Target, the C-terminal domain-containing protein of a BetI-type transcriptional repressor from Pseudomonadota: MLELLRRHMDAEAMQLTTLMGDNAQLPEQMLARLEAWASTLNHDADWCMLSIELQLHARRSPSFATEYQKVWDRHQSEIGGVIDLLFEKLGRSTPAEPHELAAAFMALSHGLALQKTADRQELTGRLIMVFLRGLIASST

Starting binder, a nanobody: QVQLQESGGGLVQAGGSLRLSCAVSGISVKTLIHYWYRQAPGKQRELVAIIFRNGFPLYADSAKGRFTISRDNTKNTVYLQMDNLKPEDTAVYYCNAARKLEDYWGQGTQVTVSS

Predicted complex (target, then binder):
């Protein structure tokens, strides 16, 4: 299960990177593509729930906790890189360290997955984009 | 003036290895986000690998487990180590780097993998 989660997280980061790399010539077009991609996060809610379940298991098993932490830290580095790239493409500076922003967005997505009912799946992507657009508005 | 120059391409038999280099001048590589792209004849240019400013690498599915992107800040150079090469890896490989709204490209280096 942990290896499957790692592979899913890497694929997610690469999808985001590809989306922003070649085809995002105008900031609003890139943001619209990010929003479309974010709407598919509802199908990935099971991956967030798996991550939460493994995190709870890690609290009971120190050797597993070490391996889980490596997967989590790897993903935080990936998302930090993606955020850094996004702000480069926008010509803006991040208002906090990309690594810290990554932790915040990962916490947001996991928290929304934990709190949502079956009928609220589309809200996860929309809320992530609301926070992202607010972050961009506060950047210089 | 920022310039990117690829080298290390050539002809290699299937199963062989090549190391591509992207020498950067005019700016420190540690301030850039670097990419390797490739374009096969008659195909769209595709992303092969990226190395983020924090040094973390990502790979396309076609490259995973066979290719390694790396950065040497002392030599101001980015590398693509390509192992277990296949004929479908035949393409022109491009070094690309980004900083803010600036986008820098090398001229490309040909990689040909014979069966």

The site is mostly helical, with the target's Ala13, Met14, Thr17, Gly81, Val82 and Leu85 offering an uncharged surface alongside its charged Arg74, Glu78, Asp84 and Glu88. Residues are numbered sequentially along each chain, not by an antibody scheme. All structures and binding effects here are computed rather than observed.

Problem: In the binder's CDR2, Ile50 rests on target Thr17, Phe52 covers Gly81, Val82 and Leu85, Arg53 forms salt bridges with Asp84 and Glu88, and Tyr59 grazes Met14. Does Ile50→Val/Phe52→Leu/Arg53→Phe/Tyr59→His make a weaker binder?

Solution: Yes, it is predicted to be far weaker. The variant cannot be placed reliably on the target. Losing the positive charge and some packing bulk may contribute, but no substitution can be singled out.

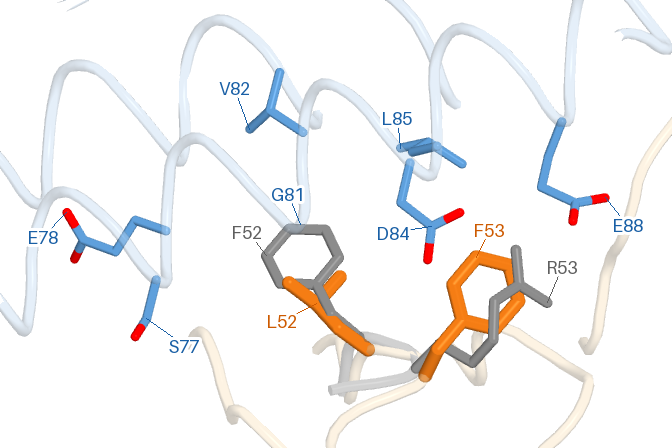
Phe52→Leu/Arg53→Phe laid onto the earlier pose near target Gly81, Asp84, Leu85 and Glu88, with old side chains gray, new ones orange and target residues blue. Throughout, dashed lines are the polar contacts of just the one model drawn; the text counts only contacts that most of the models share.

Problem: What would you expect from Phe52→Leu/Tyr59→Pro, which replaces the ring over target Gly81, Val82 and Leu85 and the tyrosine beside target Met14?

Solution: Much weaker predicted binding, again without a dependable pose. Leucine may cover the helix less well than a flat ring, and proline may distort the binder's backbone.

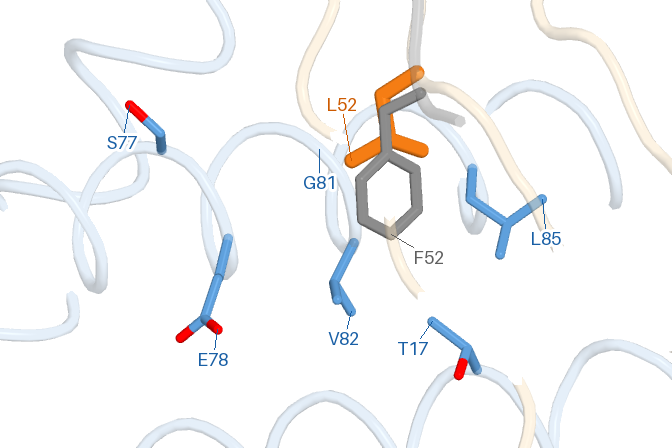
Phe52→Leu beside target Gly81, Val82 and Leu85.

Problem: Binder Ile33, in CDR1, lies against target Asp84 and Leu85, while Arg99, in CDR3, brushes target Glu88. Is binding worse or better with Ile33→Pro/Arg99→Leu?

Solution: Far worse in the model, which finds no convincing complex. Proline could bend CDR1, and leucine removes a positive charge near an acidic patch.

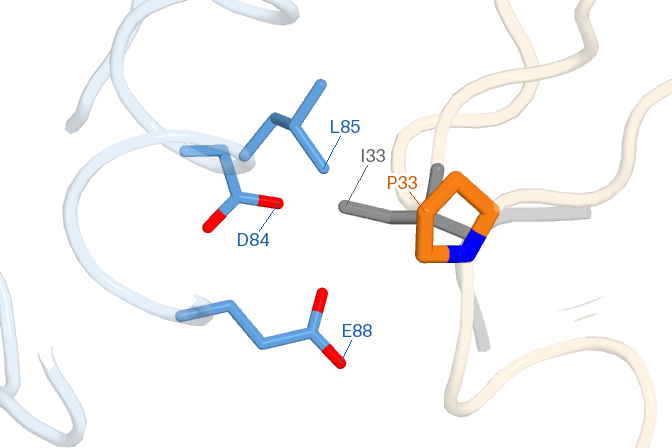
Ile33→Pro near target Asp84, Leu85 and Glu88.

Problem: Ile33→Thr alone puts a smaller, polar side chain against target Asp84 and Leu85. Is its effect on affinity positive, negative or null?

Solution: Negative, as computed. Thr33 keeps the contact with target Leu85 but not Asp84. Elsewhere, binder Ile50 gains target Met14 and binder Leu101 leaves target Gly91. In this setting, the lost packing seems to outweigh the gain.

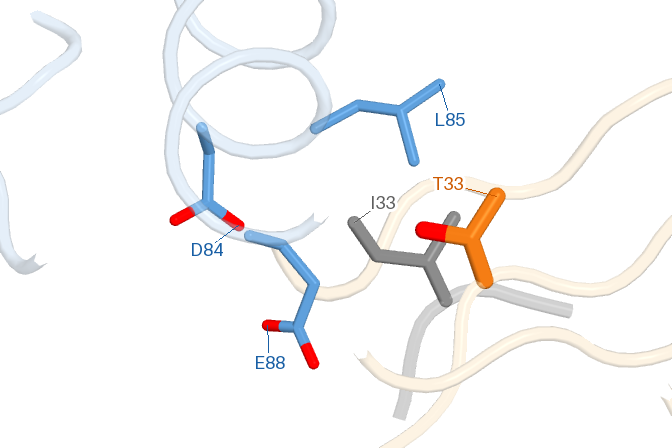
Ile33→Thr with target Asp84, Leu85 and Glu88.

Problem: Binder Pro57, in CDR2, has no lasting contact with the target. Explain what Pro57→Gly does to binding.

Solution: It leaves predicted binding about unchanged, and is not kept. Glycine makes no lasting contact either, and the loop apparently does not need proline's rigidity.

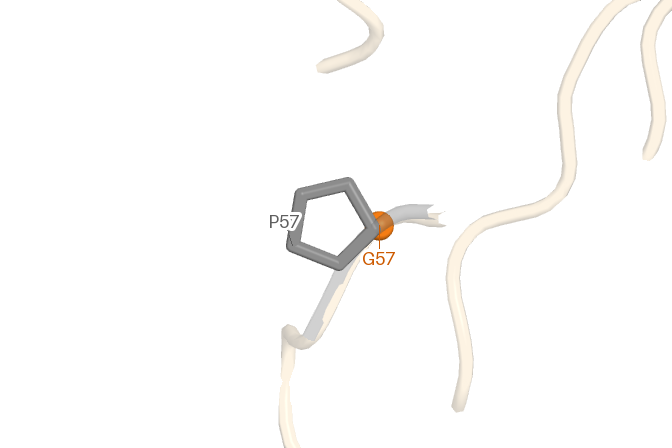
Pro57→Gly, with no target residue near enough to draw.

Problem: In CDR2, Phe56 leans on target Arg74, Ser77 and Glu78, and Leu58 on target Ala13, Met14 and Glu78. Does Phe56→His/Leu58→Met weaken the binder?

Solution: No, it is modelled as roughly equivalent and is not adopted. His56 keeps the ring's contacts and adds a hydrogen bond to target Glu78, which Met58 no longer touches. Gain and loss may cancel.

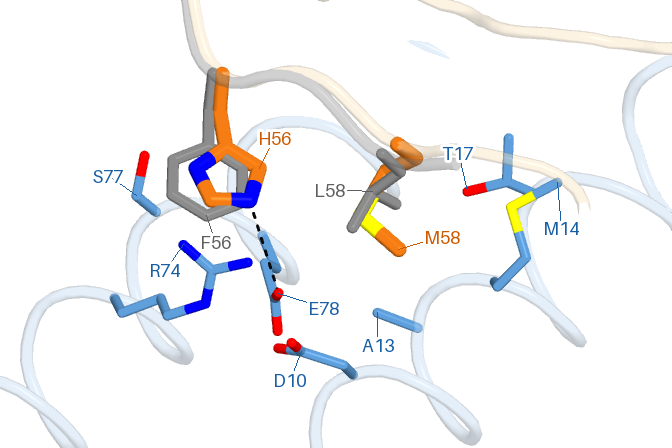
Phe56→His/Leu58→Met among target Ala13, Met14, Arg74, Ser77 and Glu78.

Problem: What should Phe56→Asn/Leu58→Phe, at the same positions next to target Glu78, do to binding strength?

Solution: It is expected to weaken binding greatly, and no trustworthy pose emerges. A rigid ring at 58 may fit poorly against target Ala13 and Met14, though asparagine could also be responsible.

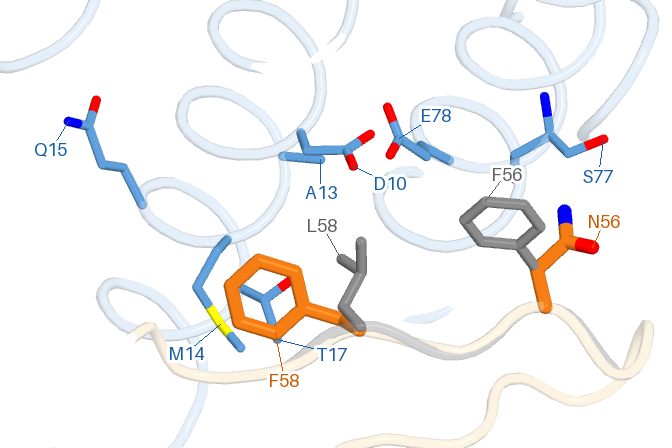
Phe56→Asn/Leu58→Phe laid onto the earlier pose near target Ala13, Met14, Ser77 and Glu78.

Problem: Binder Phe52 covers target Gly81, Val82 and Leu85, and binder Tyr59 skims Met14. In CDR3, the Lys100 backbone hydrogen-bonds to target Glu88 and Leu101 meets target Gly91. Is binding worse or better with Phe52→Tyr/Tyr59→Ile/Lys100→Gly/Leu101→Gln?

Solution: Worse, by prediction. Tyr52 hydrogen-bonds to target Thr17 and keeps Gly81 but loses Val82 and Leu85, while binder Ile33 loses target Asp84. Ile59 and Gly100 behave like their predecessors. Gln101 bonds to the target's Lys89 backbone, and binder Lys64 pairs with target Asp10. The new polar contacts apparently do not repay the lost nonpolar packing.

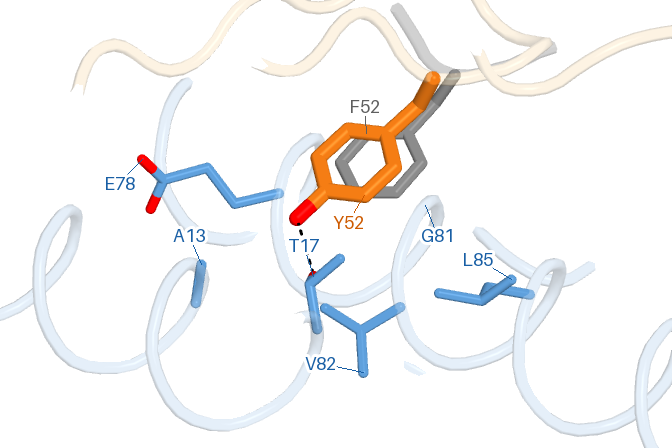
Phe52→Tyr beside target Thr17, Gly81, Val82 and Leu85.

Problem: Binder Tyr35, in CDR1, lightly touches target Leu85 and Lys89, while binder Ile50, Tyr59 and Lys100 adjoin target Thr17, Met14 and Glu88, respectively. Is the effect of Tyr35→Glu/Ile50→Val/Tyr59→Ser/Lys100→Tyr on affinity positive, negative or null?

Solution: Strongly negative in the calculation, with the pose unresolved. Adding an acid and removing a lysine may be unfavorable near the target's acidic helix.

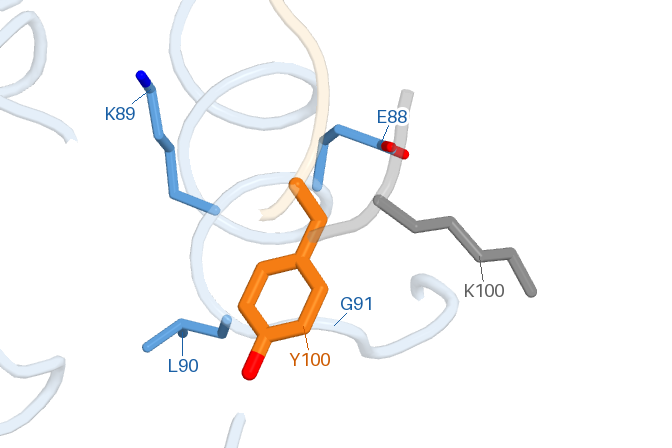
Lys100→Tyr near target Glu88, Lys89, Leu90 and Gly91.

Problem: Binder Ile33 contacts target Asp84 and Leu85, binder Leu58 contacts Ala13, Met14 and Glu78, and binder Lys100 and Leu101 reach Glu88 and Gly91. Explain what Ile33→Asn/Leu58→Tyr/Lys100→Asn/Leu101→Thr does to binding.

Solution: It severely impairs predicted binding, leaving no reliable contacts to inspect. Polar replacements may erode packing, or a ring at 58 may crowd the interface.

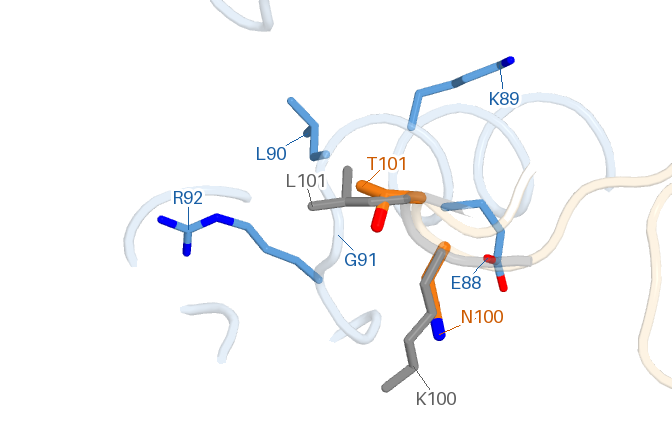
Lys100→Asn/Leu101→Thr laid onto the earlier pose near target Glu88, Lys89 and Gly91.

Problem: Phe52→Trp/Leu58→Tyr enlarges the side chains facing target Gly81, Val82 and Leu85, and target Ala13, Met14 and Glu78. Is this a weaker binder?

Solution: Yes, far weaker as modelled, with no settled placement. Either ring might be too large to let the surfaces meet.

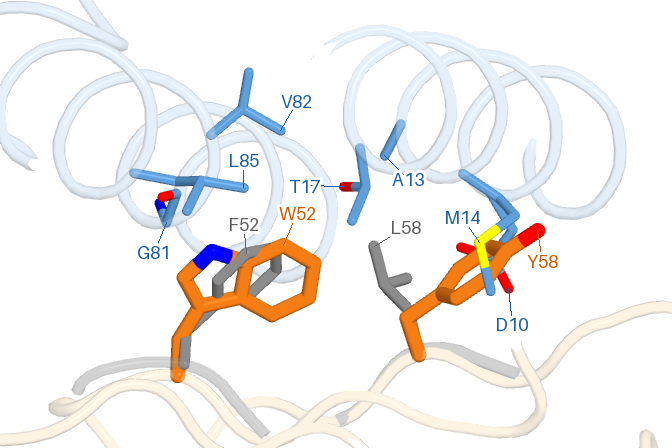
Phe52→Trp/Leu58→Tyr laid onto the earlier pose near target Ala13, Met14, Gly81 and Leu85.

Problem: The starting binder is still the best design so far. What would you expect from Phe56→Thr, which removes the ring lying on target Arg74, Ser77 and Glu78?

Solution: Stronger predicted binding, and the substitution is carried forward. Thr56 still touches target Ser77 and Glu78, and the backbone of binder Pro57 now hydrogen-bonds to target Arg74. The smaller side chain probably gives that arginine access to the backbone.

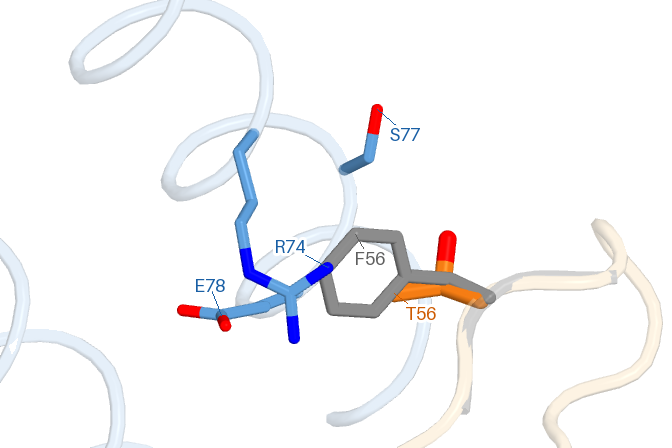
Phe56→Thr with target Arg74, Ser77 and Glu78.

Problem: In this new background, binder Arg53 still bridges target Asp84 and Glu88. Is binding worse or better with Arg53→Lys?

Solution: Far worse, the model predicts. Lys53 retains both salt bridges and also lies against target Asp84, so the contacts do not explain the drop.

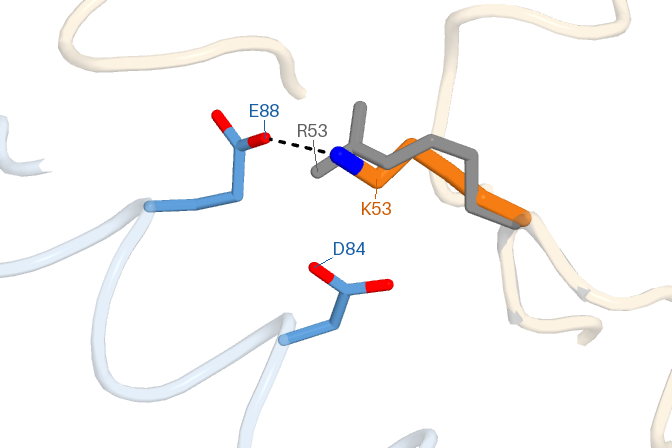
Arg53→Lys facing target Asp84 and Glu88.

Problem: Binder Ile50 rests on target Thr17, binder Arg53 pairs with Asp84 and Glu88, the binder's Lys100 backbone bonds to Glu88, and binder Glu102 grazes Asn23. Is the effect of Ile50→Pro/Arg53→Lys/Lys100→Arg/Glu102→Arg on affinity positive, negative or null?

Solution: About null, as computed, so the variant is set aside. Pro50 touches target Met14 and Thr17, and binder Phe52 also gains Thr17. Lys53 pairs only with target Glu88, Arg100 keeps the backbone bond, and Arg102 makes no persistent contact. The accompanying substitutions seem to offset the lysine's cost, perhaps through packing or added positive charge.

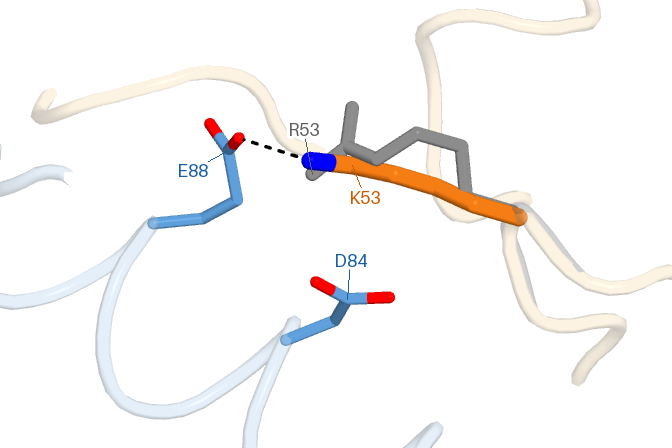
Arg53→Lys in the combined variant, beside target Asp84 and Glu88.

Problem: Binder Ile50 sits on target Thr17, and binder Leu58 on Ala13, Met14 and Glu78. Explain what Ile50→Phe/Leu58→Val does to binding.

Solution: It sharply impairs modelled binding, and no credible pose is found. Phenylalanine may be too bulky at 50, or valine too short at 58.

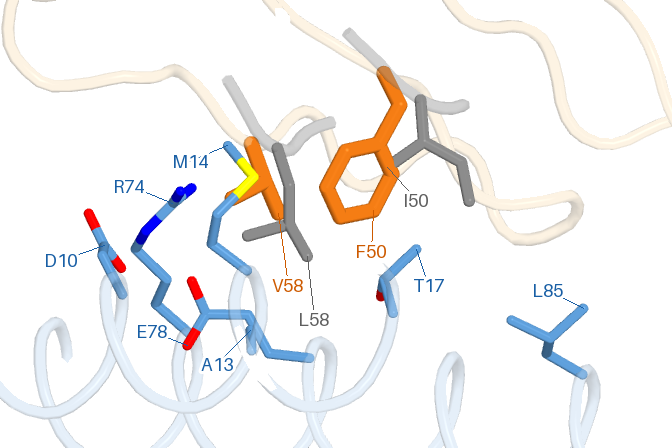
Ile50→Phe/Leu58→Val near target Ala13, Met14, Thr17 and Glu78.

Problem: In the best design so far, Ile33 lies against only Leu85 of the target, and Leu101 just brushes target Lys89. Does Ile33→Thr/Leu101→Lys make a weaker binder?

Solution: No, it is predicted to be stronger, and both substitutions are kept. Thr33 holds target Leu85, and binder Ile50 gains Met14. Lys101 only grazes target Asn23, but the backbones of binder Lys100 and Glu102 now hydrogen-bond to it. Threonine alone was unfavorable earlier. Here it has no Asp84 contact to lose, and the benefit may come from CDR3 settling against the target's loop.

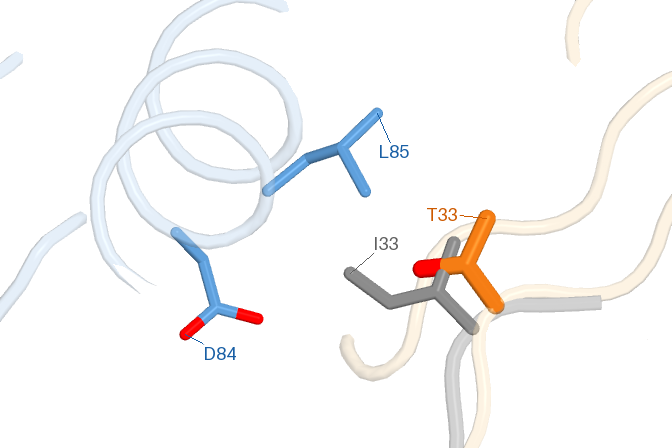
Ile33→Thr beside target Asp84 and Leu85.

Problem: Binder Arg53 pairs with target Asp84 and Glu88 and lies along the latter. What, if anything, should Arg53→His do to binding strength?

Solution: It is expected to weaken binding greatly. His53 makes no sustained contact and the binder shifts, taking Thr33 off target Leu85 and Ile50 off target Met14 and Thr17. Short and mostly neutral, histidine probably cannot anchor the binder to the acidic pair.

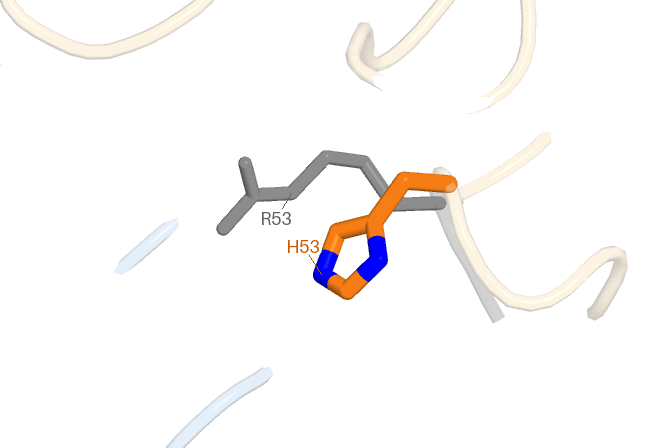
Arg53→His with the earlier binder laid onto the variant's pose and no target residue near enough to draw.

Problem: Binder Thr31 and His34, in CDR1, have no stable target contact. The binder's Pro57 backbone bonds to target Arg74, and Ala98, in CDR3, skims target Asn23. Is binding worse or better with Thr31→Leu/His34→Ser/Pro57→Gly/Ala98→Phe?

Solution: Better, by prediction, and the substitutions are kept. Leu31 and Ser34 stay off the target, Gly57 preserves the backbone bond, and Phe98 nestles against target Asn23, Glu88 and Lys89. Binder Tyr35 and Asn96 take over hydrogen bonding to Asn23 from the Lys100 and Glu102 backbones, with Tyr35 also lying against it, while binder Ile50 loses target Met14. The new ring plausibly fills unused space, though no variant tests it alone.

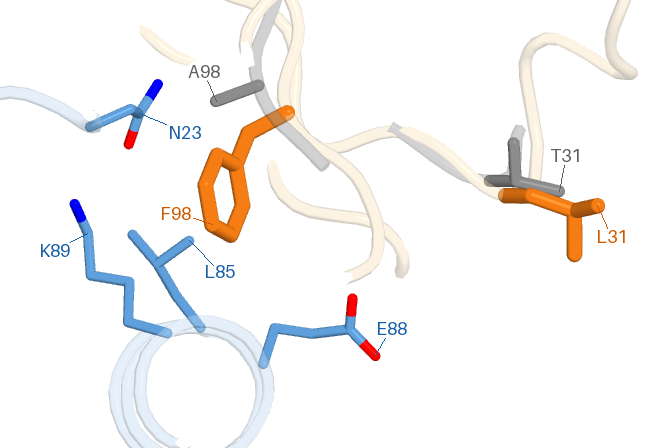
Thr31→Leu/Ala98→Phe with target Asn23, Leu85, Glu88 and Lys89.

The best design overall carries Thr31→Leu/Ile33→Thr/His34→Ser/Phe56→Thr/Pro57→Gly/Ala98→Phe/Leu101→Lys. It has a confidently modelled interface and is predicted to bind far better than the start.

Final sequence: QVQLQESGGGLVQAGGSLRLSCAVSGISVKLLTSYWYRQAPGKQRELVAIIFRNGTGLYADSAKGRFTISRDNTKNTVYLQMDNLKPEDTAVYYCNAFRKKEDYWGQGTQVTVSS

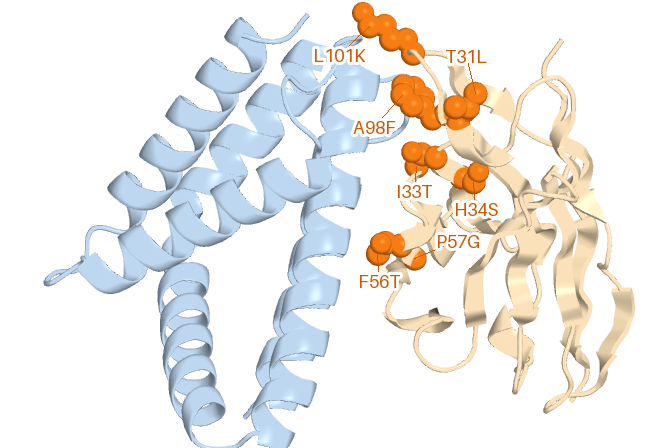
The whole final complex, with the target pale blue, the binder pale orange and side chains that differ from the start as orange spheres.

The predictions favor a binder whose CDR2 packs closely on the target's helices: Phe52 over target Gly81, Val82 and Leu85, Ile50 on target Thr17, and Leu58 on target Ala13, Met14 and Glu78, supported by framework Leu47 on target Met14. They favor arginine at 53 for target Asp84 and Glu88. Nearby, binder Asn54 bonds to the target's Ser77 backbone, and a small threonine at 56 appears to let the backbone at 57 meet target Arg74.

Around the target's Asn23 loop, the favored design combines an aromatic Phe98 with hydrogen bonds from binder Tyr35, Asn96 and Asp103, while binder Arg99 and the Lys100 backbone engage target Glu88. The predictions argue against histidine at 53, or lysine there on its own. They also discourage replacing Phe52 or placing aromatic rings at 50 or 58, although those substitutions appear only in combination with others.